# Nanobody variants against a Sphingobacteriaceae receiver domain

The nanobody covers a surface of two helices and a neighbouring strand on a response regulator receiver domain-containing protein from Sphingobacteriaceae. One helix presents mostly hydrophobic side chains, the other polar and charged ones, and the strand offers backbone for hydrogen bonding. All structures and binding effects here are computed predictions, not measurements.

Target sequence: MDTLTKILVIGTNEKILATVLRLLNTNESWRATGVSNAEEALQKCREQHYQILLIGAGLTDTEEHDLSRRIKEIHTDIHVIPHYGGGSGLLFAEIYLALGTTNQAQ

Starting nanobody: QLQLQESGPGLVKPSETLSLTCTVSGGPLFSPNHYLGWIRQPPGKGLEWIGHIAQSGKTLYNPSLENRVTISVDTSKNQFSLKLSSVTAADTAVYYCARLRLKPIGDLLRLEFYRGQGTLVTVSS

Co-folded model of the target and the binder:
Amino acid sequence: MDTLTKILVIGTNEKILATVLRLLNTNESWRATGVSNAEEALQKCREQHYQILLIGAGLTDTEEHDLSRRIKEIHTDIHVIPHYGGGSGLLFAEIYLALGTTNQAQ
Amino acid sequence: QLQLQESGPGLVKPSETLSLTCTVSGGPLFSPNHYLGWIRQPPGKGLEWIGHIAQSGKTLYNPSLENRVTISVDTSKNQFSLKLSSVTAADTAVYYCARLRLKPIGDLLRLEFYRGQGTLVTVSS
């Protein structure tokens, strides 16, 4: 009966991460969980399912791709989204566009 | 080349409806996996997504705005529009129309958007 969308957020800046989590969790249909490094992200994915991995600042392009590959080995259908600039105001667009790639877009 | 151009009043009174139109030239409104949307930037702040509409007609809006926002498409004029009702000073911003997609880059999805030049809308009594 629970229709929550679970979002995992990785970020190395604690204040930015906290702000992102607060914004995402204002949406009652979403549950956002934060981690500060790749190994924590992998451990969270082993513990439960997530629909989205949002990659914040602090990782290199290589680290983002490596993490994405490893996470998809655990959850093959997870959407992995690096958060590009423009601040937190585009987070909702990124998430909604990713979720719209499921059944409803057709 | 594809071009997007915003048009509409630059000054709107509080409690009234902000109404903008985006005209698309040099290409079709929709391409595969693209959405038509509106984004704004309040003075001194970052970009904020307002909402978007798919080729199917399905709309999604920023939850903080969704009860005040309507996005619609006029395919015969190659245009789409924004109406934001009950505006306040907090709605003062540069408004951009945009085409949006998530572009696959390897295993990642990156937000890609093409936007117009933007138009300043001031809400003032």

Numbering is sequential along each chain and follows no antibody scheme. Initially, binder Y35, H52 and L102 gather around target L97, while framework W49 lies across target F92, A93 and Y96. CDR3 also runs along the target strand from H79 to P82 and reaches the polar helix. Each trial modifies the parent sequence, meaning the best design so far, and is compared with it.

## Trial 1: Four positions along CDR3

With L102→F, D107→E, L109→T and F113→M, the nanobody is predicted to bind far more weakly. In the parent sequence, binder L102 touches target L97 and A98, and binder L109 pairs with the backbone of target V80. A bulkier ring or a polar, branched threonine could disturb these contacts, but the variant has no reliable modelled placement, so the cause stays open.

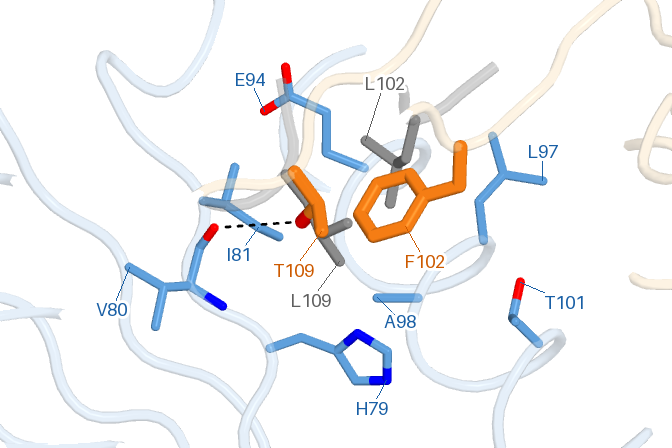
Binder L102→F and L109→T near target H79, V80, L97 and A98, with old side chains gray, new ones orange and target residues blue. Dashes in these pictures mark polar contacts in a single prediction; the text follows the consensus of the predictions, so the two can differ.

## Trial 2: Positions 107 and 110

Predicted affinity increases greatly with D107→Y and R110→I, and both swaps enter the parent sequence. Binder D107 makes backbone hydrogen bonds to target S68 and K72, whereas tyrosine lies along target H65, S68, R69 and K72. Binder I110 reaches target P82, where arginine had no lasting contact, although binder L108 loses target H65.

Even a polar helix offers a histidine ring and the carbon stems of arginine and lysine for an aromatic ring to cover. That burial plausibly helps, but the swaps share the credit.

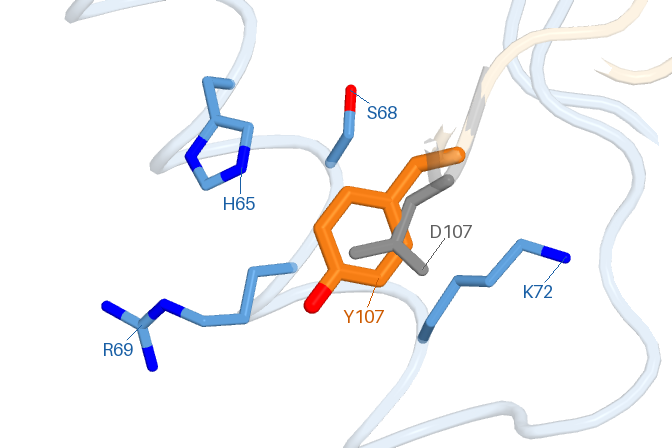
Binder D107→Y beside target H65, S68, R69 and K72.

## Trial 3: CDR1 and CDR3

The combination Y35→M, R101→A, Y107→F and L108→R is predicted to bind much more weakly. No dependable complex emerges. Binder L108 normally rests against target V80 and P82, a nonpolar site that probably suits charged arginine poorly. Losing the binder's Y35 ring beside target L97 could also contribute.

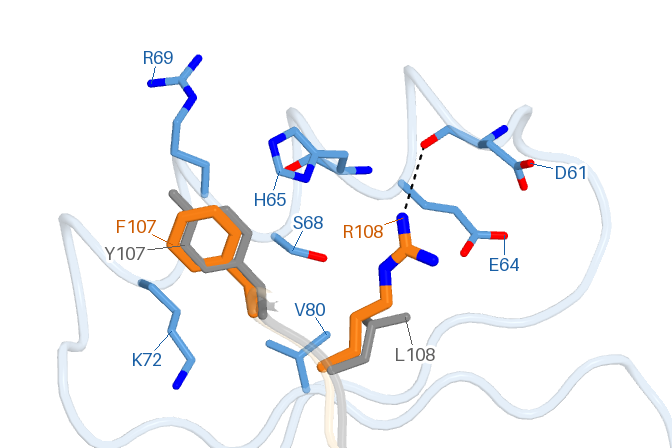
Binder L108→R and Y107→F with target E64, H65, S68, R69, K72 and V80.

## Trial 4: Positions 52 and 108

After H52→Y and L108→I, predicted affinity decreases sharply. The contacts do not explain this. Binder Y52 keeps target L97 and adds a hydrogen bond to the backbone of target Y96, binder I108 still meets target V80 and P82, and binder L100 gains target L97. The larger ring or altered branching may fit less comfortably.

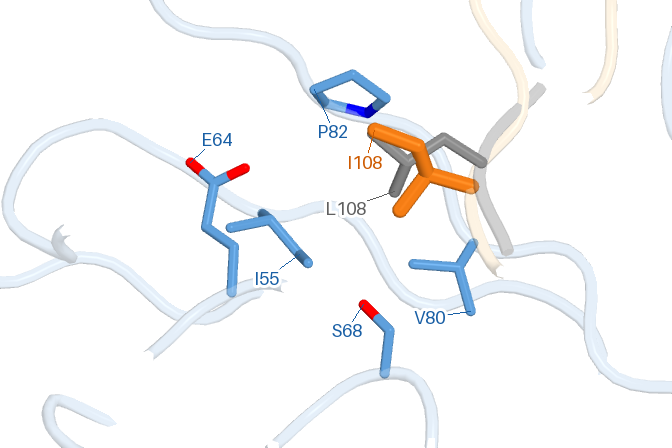
Binder L108→I among target I55, E64, S68, V80 and P82.

## Trial 5: Positions 60 and 111

The variant carrying L60→H and L111→N is predicted to bind far more weakly. Binder H60 stays against target Y96. Binder N111 retains target E94 but loses the leucine's contact with target L90, and binder Y107 loses target H65. Both swaps put polar groups against the largely hydrophobic helix, where burying them is probably costly.

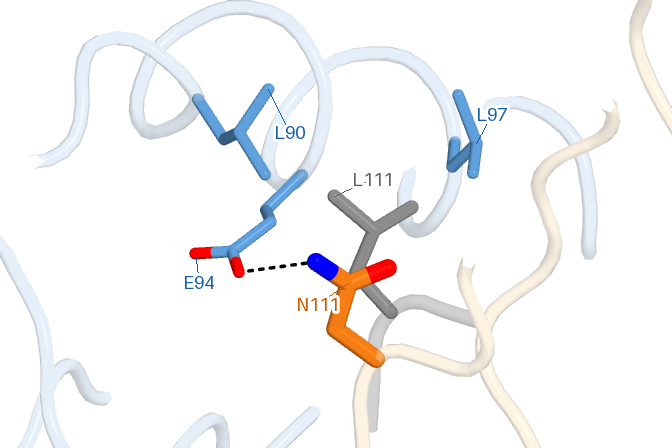
Binder L111→N beside target L90, E94 and L97.

## Trial 6: All three CDRs

Together, N33→M, G57→L, R101→T and L102→Y bring a large decrease in predicted affinity. The variant cannot be placed on the target with confidence. Of the replaced residues, only binder L102 has substantial contacts, with target L97 and A98. Tyrosine may crowd that spot, as phenylalanine may in trial 1, though neither is tested alone.

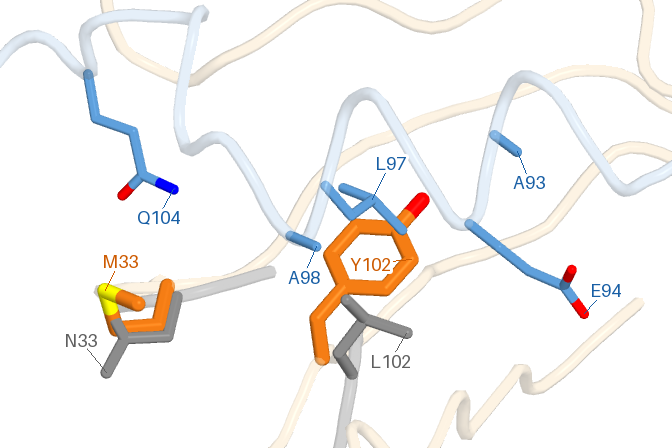
Binder L102→Y and N33→M, laid onto the parent sequence's pose, near target L97, A98 and Q104.

## Trial 7: CDR2 and the end of CDR3

Predicted affinity decreases steeply with A54→S, L109→D, L111→F and F113→A. The binding geometry is uncertain, leaving only the old contacts as a guide. Binder L109 lies against target H79, binder L111 against target L90 and E94, and binder F113 grazes target L90. Changing charge and size along this stretch may unseat the loop.

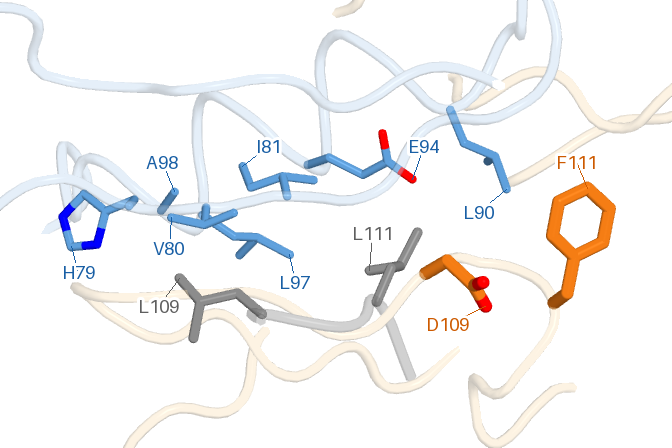
Binder L109→D and L111→F, overlaid on the parent sequence's pose, with target H79, V80, L90 and E94.

## Trial 8: Positions 31 and 109

With S31→L and L109→E, the nanobody is predicted to bind more tightly, and this becomes the parent sequence. Binder E109 keeps the backbone pairing with target V80 and the contact with target H79, and adds a hydrogen bond to that histidine. Binder L100 also gains target L97. The new bond is a plausible cause, but an indirect effect of binder L31, which has no stable target contact, remains possible.

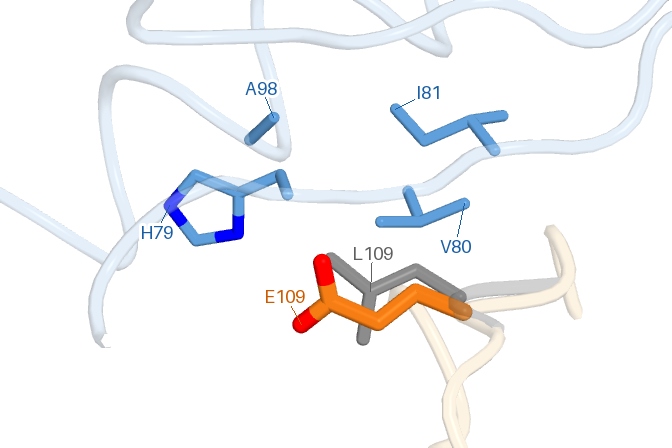
Binder L109→E next to target H79, V80 and I81.

## Trial 9: Positions 33, 36, 60 and 109

The swaps N33→G, L36→P, L60→Y and E109→L increase predicted affinity, and all are carried forward. The backbone of binder G33 hydrogen-bonds to target Q104, which asparagine only brushed. Binder Y60 takes over the contact with target Y96, perhaps offering it a broader face, while binder P36 stays off the interface. Restoring binder L109 gives up the hydrogen bond to target H79, so that bond appears dispensable in this combination.

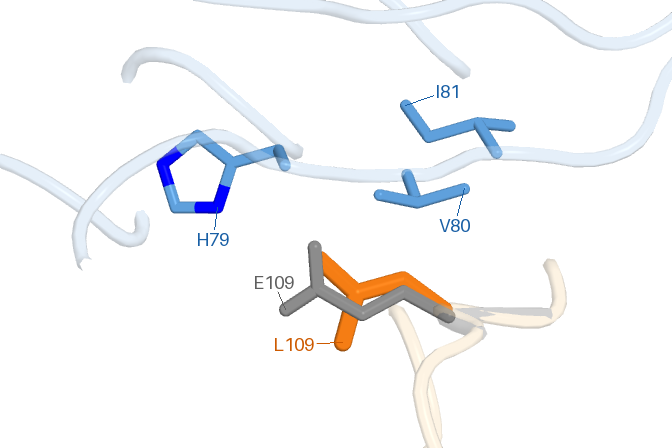
Binder E109→L alongside target H79, V80 and I81.

## Trial 10: Positions 33 and 112

Predicted affinity is essentially unchanged by G33→N and E112→D, so the parent sequence stays. Binder N33 trades the hydrogen bond to target Q104 for contact with target T101, and neither acid at binder position 112 engages the target steadily. This suggests that glycine alone does not account for the gain in trial 9.

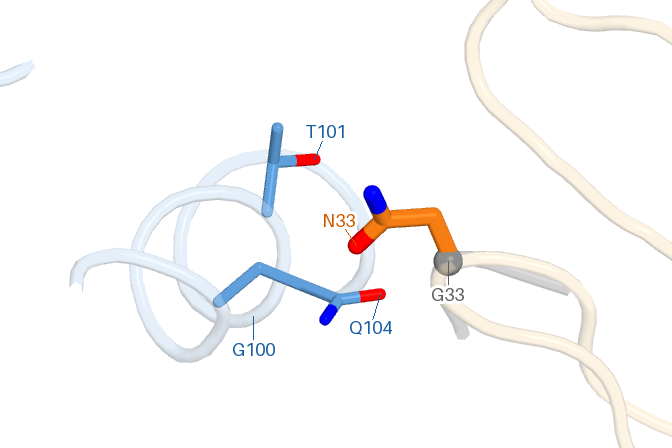
Binder G33→N near target G100, T101 and Q104.

## Trial 11: Positions 52 and 101

A nanobody with H52→W and R101→A is predicted to bind much more weakly. Binder W52 spreads over target A93 and Y96 as well as L97, but binder L100 loses its contact with that leucine. Binder position 101 only skims the target before and after. As in trial 4, a larger ring at 52 may disturb the local fit, although the missing arginine could also affect loop shape.

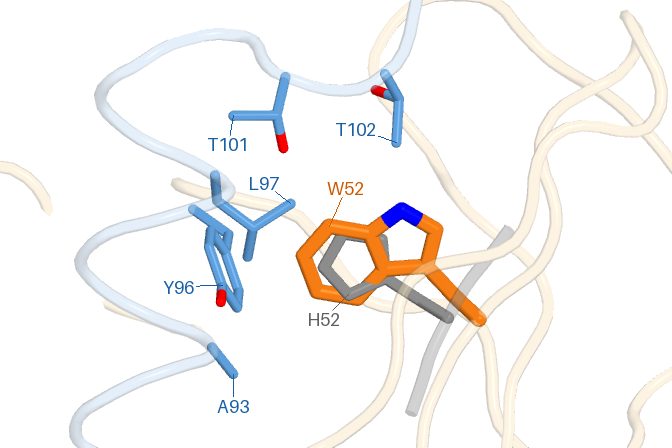
Binder H52→W facing target A93, Y96 and L97.

## Trial 12: Positions 108 and 109

Introducing L108→V and L109→I decreases predicted affinity. Binder V108 still touches target V80 and P82, and binder I109 keeps the old contacts while adding target I81, so no lost partner explains the result. Both new side chains branch close to the backbone and may fit this strand less snugly than leucine.

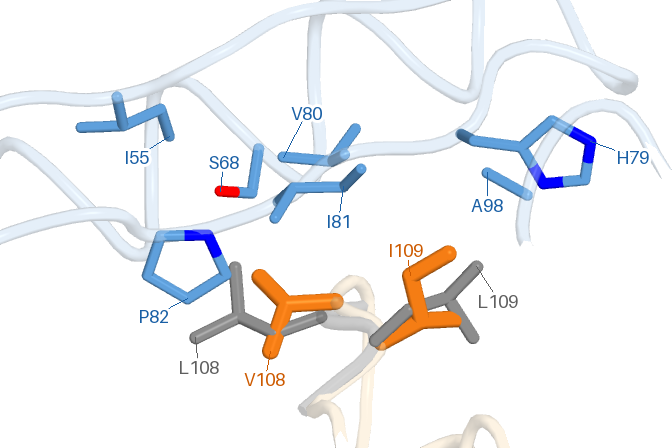
Binder L109→I and L108→V along target H79, V80, I81 and P82.

## Trial 13: Positions 58, 60, 107 and 110

With K58→R, Y60→Q, Y107→D and I110→R, predicted affinity decreases greatly. Binder D107 regains its backbone hydrogen bonds to target S68 and K72 but lacks the tyrosine's coverage of target H65 and R69. Binder R110 hardly reaches target P82. Binder L108 recovers target H65, Q60 still meets target Y96, and R58 has no steady partner. The result mirrors trial 2 and supports the value of Y107 with I110, though the CDR2 swaps may add to the loss.

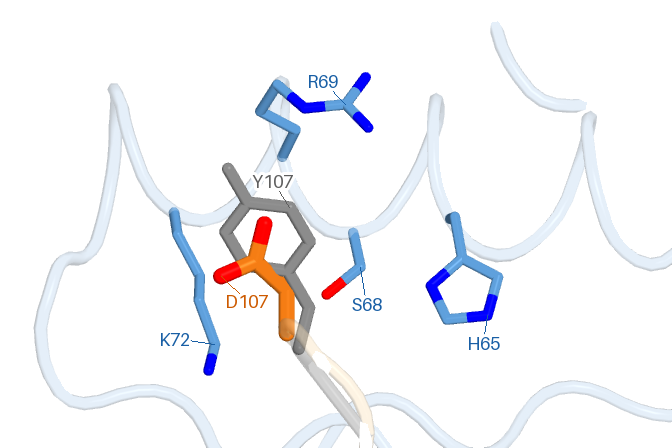
Binder Y107→D against target H65, S68, R69 and K72.

## Trial 14: Positions 100 and 108

The L100→F and L108→T variant is predicted to bind more weakly. Binder F100 remains on target L97 and binder T108 on target V80 and P82, while binder F113 loses contact with target L90. Small, polar threonine probably fills its nonpolar site less well, and the added ring may shift the base of CDR3.

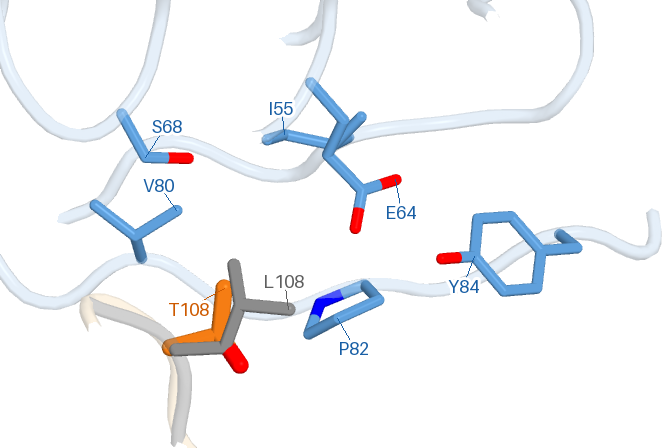
Binder L108→T among target I55, V80, P82 and Y84.

## Trial 15: Positions 32 and 35

After P32→S and Y35→A, the nanobody is predicted to bind about as tightly as before, and neither swap is kept. Binder A35 retains only a glancing contact with target L97. Binder S32 lacks the proline's faint touch on target Q104, and binder G33 loses its hydrogen bond there. These CDR1 contacts therefore seem to contribute little.

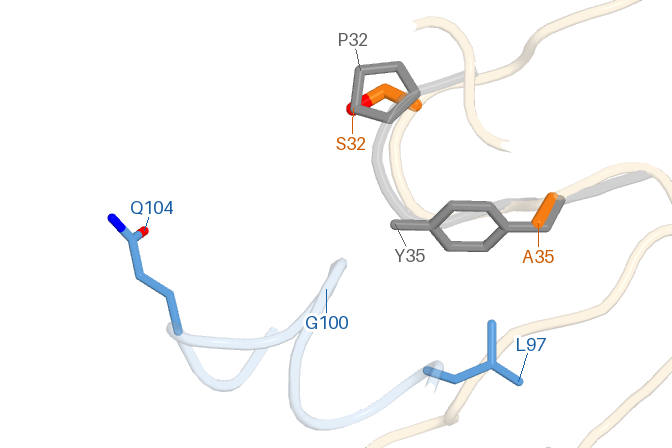
Binder Y35→A and P32→S with target L97, G100 and Q104.

## Trial 16: Positions 32 and 107 to 109

Predicted affinity decreases when P32→N, Y107→W, L108→M and L109→M are combined. Binder W107 covers the same residues as tyrosine and adds a hydrogen bond to target H65, and binder M108 keeps target V80 and P82. Binder M109 preserves the backbone pairing but loses target H79, while CDR1 lets go of target Q104. Flexible methionines may hold the strand less well, but their effect cannot be separated from the other swaps.

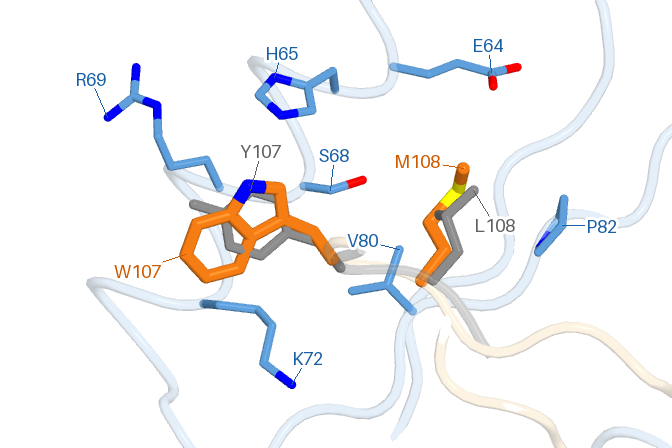
Binder Y107→W and L108→M near target H65, S68, R69, K72, V80 and P82.

## The best design and what the target favors

The parent sequence from trial 9 ranks highest and is predicted to bind far more tightly than the start. It carries S31→L, N33→G, L36→P, L60→Y, D107→Y and R110→I.

Final nanobody: QLQLQESGPGLVKPSETLSLTCTVSGGPLFLPGHYPGWIRQPPGKGLEWIGHIAQSGKTYYNPSLENRVTISVDTSKNQFSLKLSSVTAADTAVYYCARLRLKPIGYLLILEFYRGQGTLVTVSS

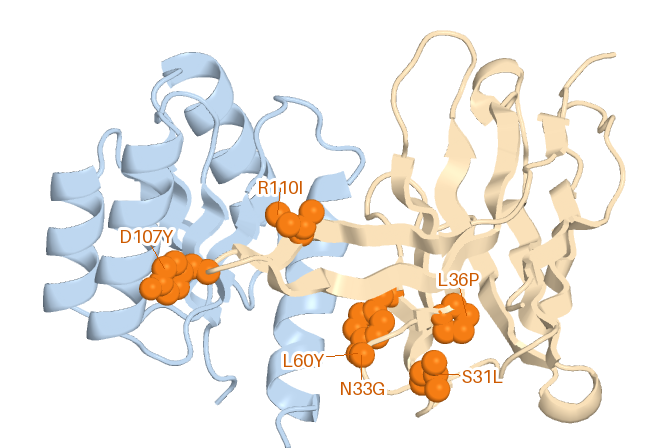
The whole final complex, with the target pale blue, the binder pale orange and side chains that differ from the start as orange spheres.

The predictions favor a largely hydrophobic stretch of CDR3. Tyrosine at 107 covers the target's polar helix, leucine at 108 meets target V80 and P82, isoleucine at 110 adds to the cover on P82, and leucine at 111 reaches target L90. Binder position 109 accommodates leucine or glutamate, both of which touch target H79 and keep the backbone pairing with target V80.

On the hydrophobic helix, the favored design surrounds target L97 with the medium-sized binder residues H52, L100 and L102, and sets binder Y60 against target Y96. Framework W49 and P63 also sit on this helix but are never varied. The CDR1 contacts appear more forgiving.

The predictions argue against larger rings at binder positions 52 and 102, replacing leucine at 108 or 111, smaller polar residues at 60, and the charged pair D107 and R110. Each warning rests on swaps made in combination. Overall, well-fitting nonpolar surface appears to matter more here than an extra hydrogen bond.